# A helical minibinder against an RNA recognition motif

The starting design was a 73-residue minibinder modelled against the RNA recognition motif (RRM) of U2 small nuclear ribonucleoprotein B'' from *Dictyostelium discoideum*. All structures and binding effects described here were computed rather than measured, and may be mistaken.

Target sequence: KTLFVENLPDKCDSMMLSMLFSQFQGFKEVHMVESKKGIAFIEFEDEIKSGFAMTNLQHFKVTPEKPMVVSFAAQ

Starting binder sequence: GPPPGEMSRAEIRAALRSTRNAIDEALRLYRRARARYRREGTEEAREEEEYYAFLLEFLLNVLEWVLEKGAQQ

The two are predicted to dock like this:
């Protein structure tokens, strides 16, 4: 139910990710750690909803050179 | 029913509306930040303009992605 996102540009912040992921049902919030660049955690209500978002975003490119990489987070 | 992992037409329309609205707002903020940087020339003002320029680019990529999803319908 939590997605791990990596390969993000440094300028991509939690507000931008929230705008993207909020388009999916079950989105709860974005967590970013300032000391950890290029990654984020996206929380959803359950695994079905997080999986739907991951499938639909597998080809999204935040920049032409840096496709966002999305996977299920280790718990 | 729609294939697993596919957004519905209603979801795509909602995403289009929200993305268009966000682009309009980001463009306003970008133009304001650009005018401020031209006036002030400070690094802080330059960084603000760069932020909104990146946000606008990000939202245009989101728009393109939403349009691609719509074309798959």
């Amino acid at each position: 139910k939590t997605l791990f996102v990596e390969n993000l540009p440094d300028k991509c912040d939690s507000m931008m990710l929230s705008m993207l992921f909020s388009q999916f049902q079950g989105f709860k919030e974005v967590h970013m750690v300032e000391s950890k660049k290029g990654i984020a955690f996206i929380e959803f209500e359950d695994e079905i909803k997080s999986g739907f978002a991951m499938t639909n975003l597998q080809h999204f490119k935040v920049t032409p050179e840096k496709p966002m990489v999305v996977s299920f987070a280790a718990q | 029913g729609p294939p697993p992992g596919e957004m519905s037409r209603a979801e795509i329309r909602a995403a289009l509306r929200s993305t268009r609205n966000a682009i309009d707002e980001a463009l306003r903020l970008y133009r304001r930040a650009r005018a401020r940087y031209r006036r002030e020339g400070t690094e802080e003002a330059r960084e603000e303009e760069e932020y909104y320029a990146f946000l606008l680019e990000f939202l245009l990529n989101v728009l393109e992605w939403v349009l691609e999803k719509g074309a798959q319908q």

The binder's second helix supplied most of the interface. At one end, its Tyr51, Phe54 and Leu55 gathered around target Met16. In the middle, binder Phe58, Asn61 and Val62 met target Phe60, and further along, binder Trp65 and Lys69 hydrogen-bonded to the backbone of target Asn56. The N-terminal loop laid Met7 against target Phe24 and Phe52, while the first helix rested Ala15 on target Gln23.

## The second helix

Design 1 combined G5I and N61R and was predicted to bind about as strongly as the starting design, which remained the reference. In the loop, Ile5 kept the backbone hydrogen bond to target Asn56 and added packing on Thr55. Binder Arg61 still bonded to the backbone of target Val62, but lay against target Val62, Thr63 and Pro64 instead of Phe60. The new contacts brought no evident net benefit.

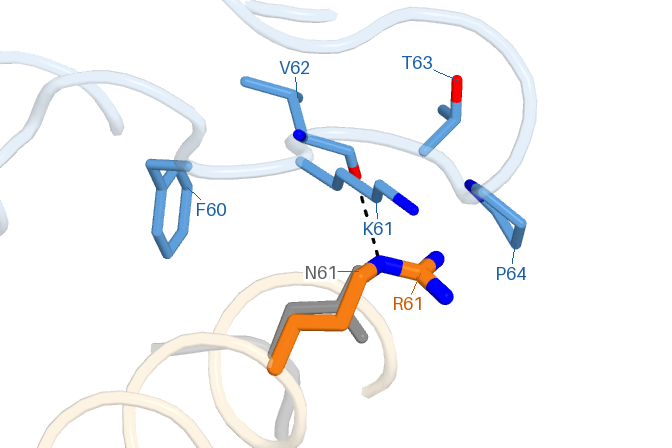
N61R beside target Phe60 to Pro64, with the old side chain gray, the new one orange and the target residues blue. The close-ups each come from a single predicted structure, whose polar contacts are dashed; some don't hold up in repeat predictions, and the text doesn't count them.

The L55V and W65V variant lost much of its predicted affinity. Binder Leu55 had covered target Met15 and Met16, and Trp65 had spanned target Phe24, Asn56, Leu57 and Phe60. Valine is shorter than either and less suited to a helix, which may explain the loss, although the variant could not be placed reliably on the target.

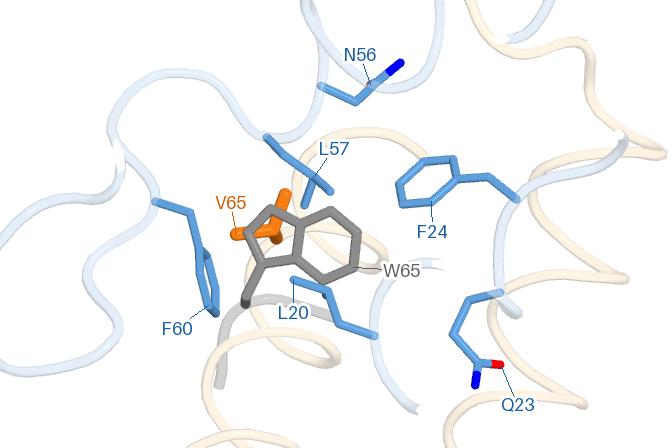
W65V among target Phe24, Asn56, Leu57 and Phe60.

## The first helix and N-terminal loop

Together, E6D and A15E made the modelled binder less sticky toward the target. Loop position 6 still only grazed the surface, and Glu15 met target Gln23 as alanine had, but binder Lys69 lost its hydrogen bond to target Asn56. A larger, charged residue on the first helix may have shifted the fit.

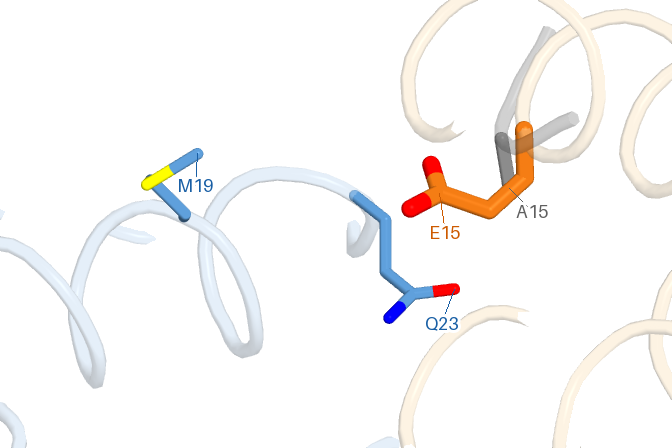
A15E near target Met19 and Gln23.

Set against the reference, the design carrying E6W and M7H showed inferior predicted binding. Trp6 reached target Gln23 and Phe24, whereas His7 gave up methionine's hold on target Phe24 and Phe52, and binder Lys69 left target Asn56. The new aromatic contact apparently could not make up for these losses.

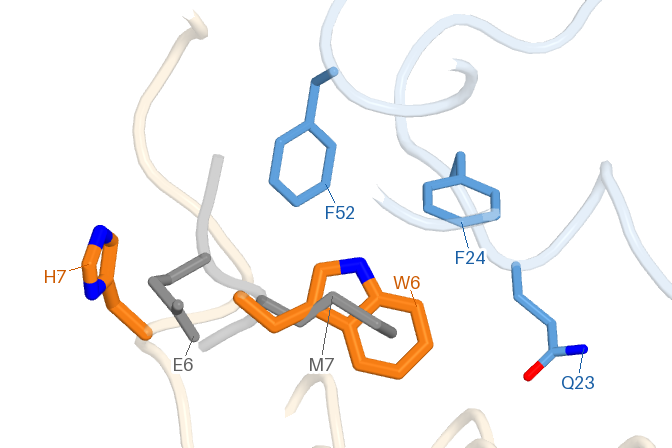
M7H and E6W near target Gln23, Phe24 and Phe52, with the old binder overlaid on the new pose.

## Around target Phe60 and Asn56

With F58H and K69E, both in the second helix, the binder was expected to bind far less strongly. No dependable bound arrangement emerged. Histidine put a polar ring where Phe58 had nestled among target Met16, Phe60 and Val62, and glutamate could not donate lysine's hydrogen bond to the backbone of target Asn56. Either change could have been costly.

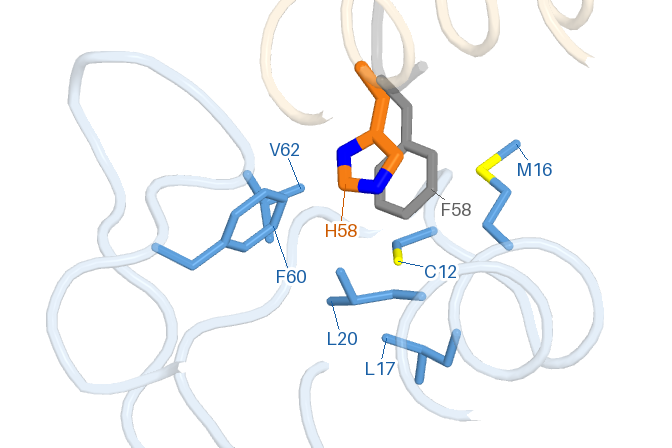
F58H overlaid on the earlier design's pose, among target Met16, Leu20, Phe60 and Val62.

The E6S and K69N variant lost affinity in the prediction. Ser6 stayed peripheral, while the shorter Asn69 no longer held target Asn56. Binder Met7 and Ala15 also slipped from target Phe24 and Gln23, respectively. Lysine's reach may have helped to seat this end of the binder.

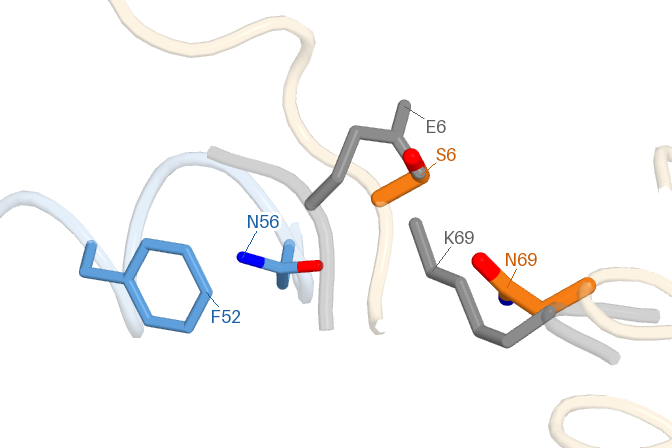
E6S and K69N with target Phe52 and Asn56.

Pairing M7I with K69F weakened the computed grip on the target. Ile7 still touched target Phe24 and Phe52, and Phe69 lay against target Asn56, but its ring could not supply the hydrogen bond. Retaining contact was seemingly insufficient without lysine's amine, methionine's flexibility, or both.

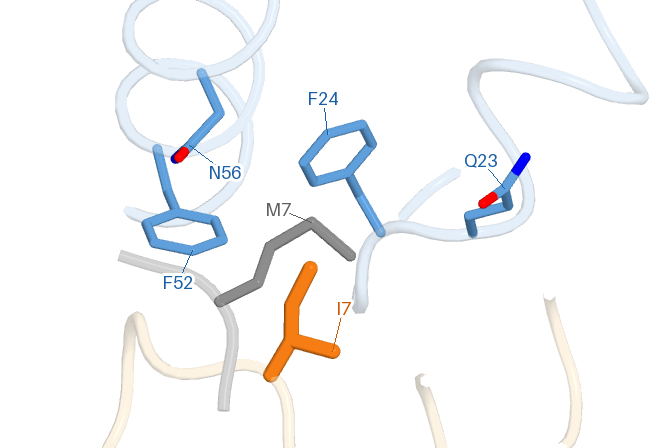
M7I beside target Gln23, Phe24, Phe52 and Asn56.

## The target's loops

Compared with the reference, the T19Q and Y51L design was far inferior in predicted binding, and its position on the target was uncertain. Thr19, on the first helix, had only brushed target Gln23, whereas Tyr51 had hydrogen-bonded to target Asp13 and leaned on Met16. Losing the tyrosine's ring and hydroxyl was the likelier cause, though neither mutation was tested alone.

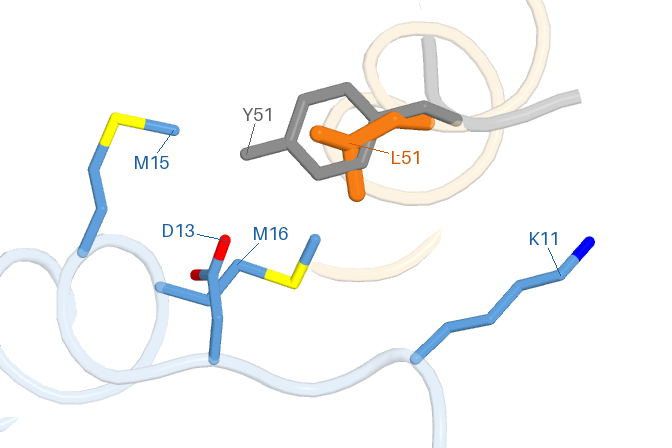
Y51L near target Lys11, Asp13, Met15 and Met16.

A binder carrying N61Q and K69N was predicted to bind less strongly. Gln61 stayed against target Phe60 but lost the hydrogen bond to the backbone of target Val62, and Asn69 scarcely reached target Asn56. Both replacements were polar, suggesting that these bonds also depended on side-chain length and geometry.

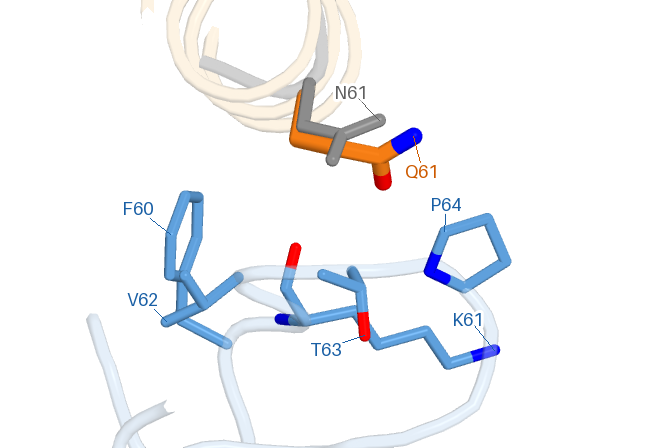
N61Q alongside target Phe60 to Pro64.

## Across from target Phe52 and Met19

The E11M and A22R variant gained predicted affinity and became the reference. Both first-helix positions had previously made only glancing contact. Met11 now packed against target Phe52 and Arg22 against target Met19, while binder Met7 added contact with target Asn56. Methionine plausibly suited an aromatic neighbour better than glutamate had, and arginine offered reach that alanine lacked, but their contributions could not be separated.

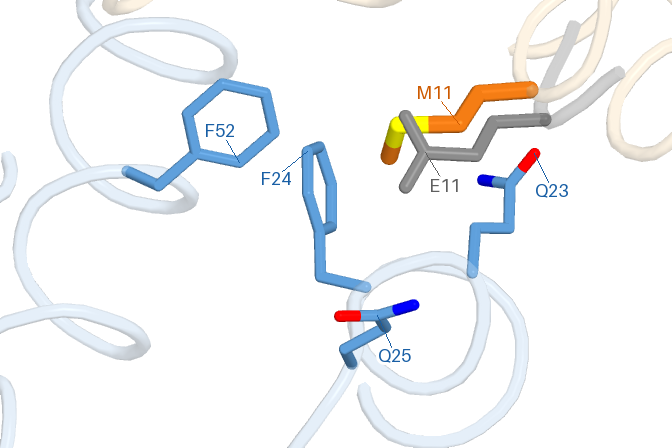
E11M near target Gln23, Phe24, Gln25 and Phe52.

On this background, G5I and M7K left the modelled binder far less sticky. Both loop positions disengaged, binder Met11 left target Phe52, and Lys69 lost its bond to the target backbone. A new salt bridge from binder Glu50 to target Lys11 did not compensate. Since G5I had been tolerated in design 1, the charge introduced beside the target's phenylalanines was the stronger suspect.

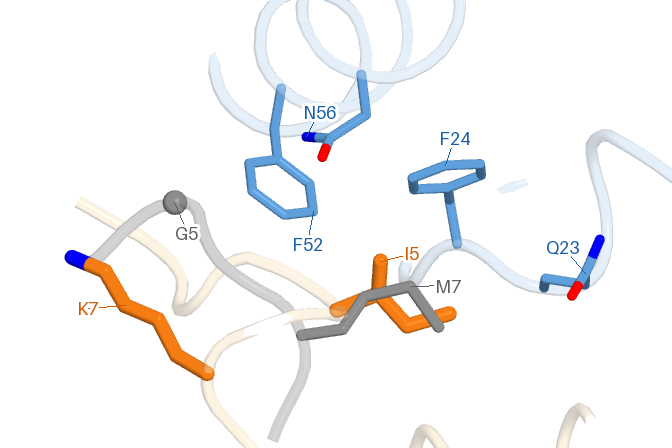
M7K and G5I near target Phe24, Phe52 and Asn56, with the old binder superimposed on the new pose.

## The two ends of the interface

Predicted binding of the M11V and Y51L design fell far below that of the reference. Val11 no longer reached target Phe52, and Leu51 kept none of tyrosine's contacts with target Asp13, Met15 and Met16. Shorter side chains thus appeared to loosen both ends at once.

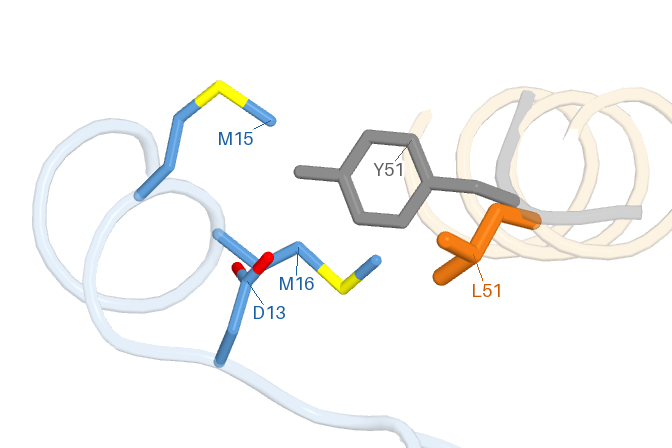
Y51L with target Asp13, Met15 and Met16.

Mutated by M7D and K69H, the binder was expected to bind much more weakly. Asp7 abandoned target Phe24, Phe52 and Asn56, and His69 only skimmed the last of these. A carboxylate is costly to bury against aromatic rings, and the loss of lysine's hydrogen bond probably added to the penalty.

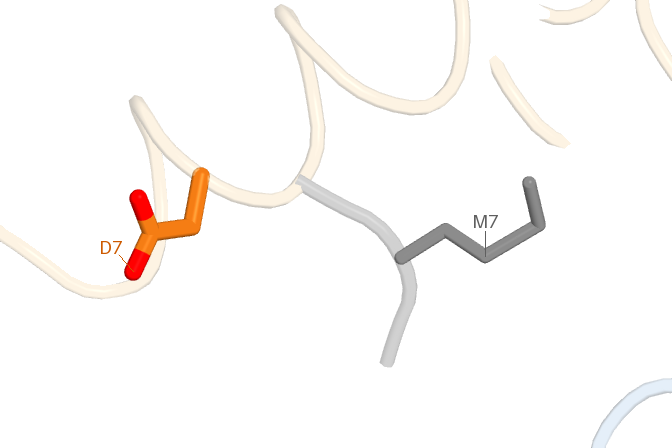
M7D with the old binder overlaid on the new pose and no target residue near enough to draw.

The A15K and K69Q variant suffered a large loss of computed affinity. Lys15, like alanine in this reference, hardly met target Gln23, and Gln69 lost hold of target Asn56. Binder Met7 and Tyr51 also parted from target Phe24 and Met15, respectively, suggesting a disturbance that spread beyond the mutated sites.

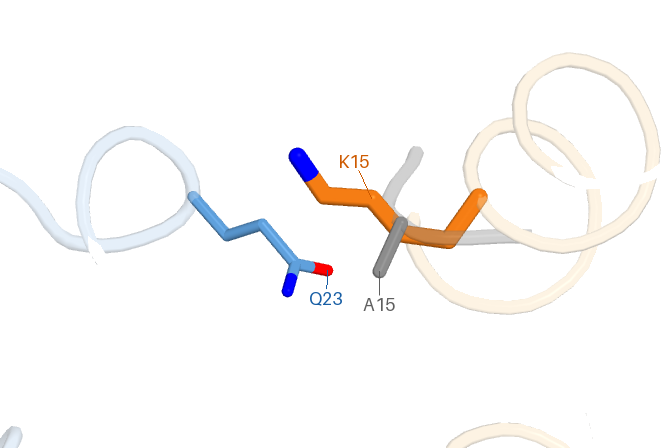
A15K beside target Gln23.

## The hydrophobic centre

E6Q and V62M together made the binder stickier in the prediction, and this design became the reference. Gln6 remained at the margin. On the second helix, Met62 kept valine's contacts with target Leu20 and Phe60 and extended to Met19, while binder Phe54 regained target Cys12. Fuller hydrophobic packing was a plausible explanation, although removing the loop's charge may also have helped.

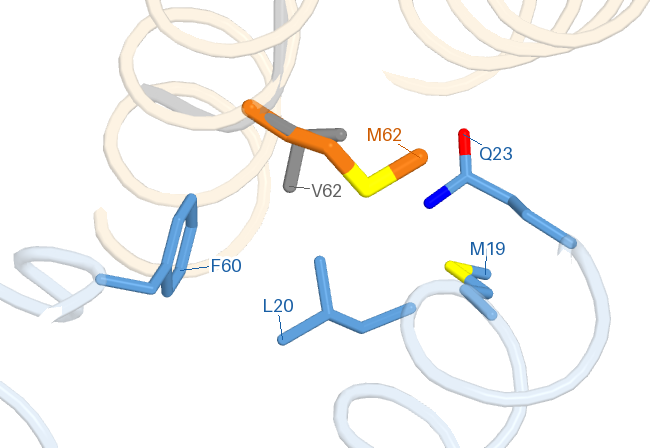
V62M among target Met19, Leu20, Gln23 and Phe60.

Against this reference, the M11A and F58L design showed poorer predicted binding. Ala11 lost target Phe24 and Phe52, and Leu58 kept target Met16 but not Phe60 or Val62. Binder Met62 also withdrew from target Met19. Both replacements were nonpolar, so size and shape probably mattered as well.

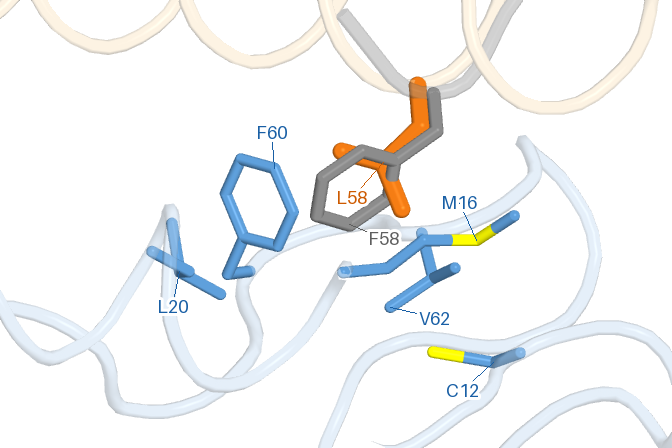
F58L among target Met16, Leu20, Phe60 and Val62.

With Q6W and W65F, the binder was predicted to bind far less strongly. Trp6 merely brushed target Phe52. Phe65 retained tryptophan's packing partners but lacked the indole NH to bond with the backbone of target Asn56, and binder Met11 came away from target Phe24 and Phe52. The missing bond, the bulkier loop, or both may have unseated this region.

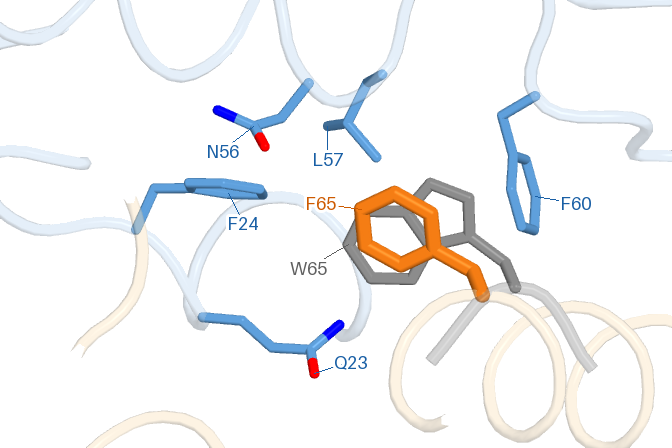
W65F beside target Phe24, Asn56, Leu57 and Phe60.

## The interface as a whole

The best design carried E6Q, E11M, A22R and V62M, and its predicted binding was far better than that of the starting design.

Final binder sequence: GPPPGQMSRAMIRAALRSTRNRIDEALRLYRRARARYRREGTEEAREEEEYYAFLLEFLLNMLEWVLEKGAQQ

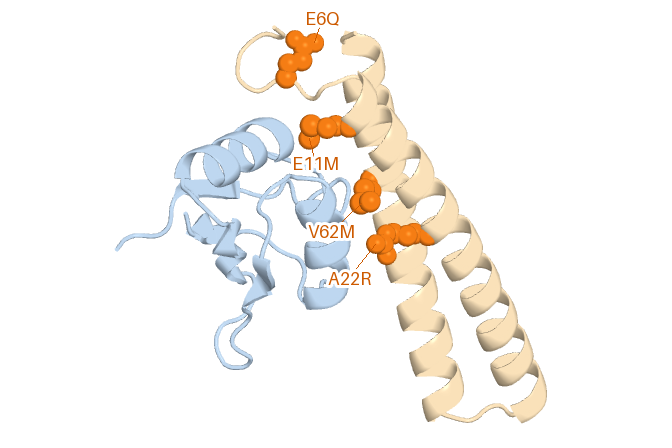
The final complex, with the target pale blue, the binder pale orange and the side chains that differ from the start as orange spheres.

The predictions favored large nonpolar side chains over the target's methionines and phenylalanines. Binder Phe58 and Trp65 flanked target Phe60, with Phe54 and Leu55 continuing the surface toward target Met16. Flexible methionines at binder positions 7 and 11 covered target Phe24 and Phe52, while binder Met62 and Arg22 reached target Met19.

They also favored well-placed hydrogen bonds around this surface: binder Tyr51 to target Asp13, Trp65 and Lys69 to the backbone of target Asn56, and Asn61 to the backbone of target Val62, a bond that arginine could also make.

Designs fared worse when they shortened the main packing residues, placed polar or charged groups at binder positions 7 or 58, put long charged residues at 15, or replaced Tyr51, Trp65 or Lys69. Because mutations always came in pairs, these preferences remained inferences, best supported at binder positions 7, 51 and 69, where predicted losses recurred with different partner mutations.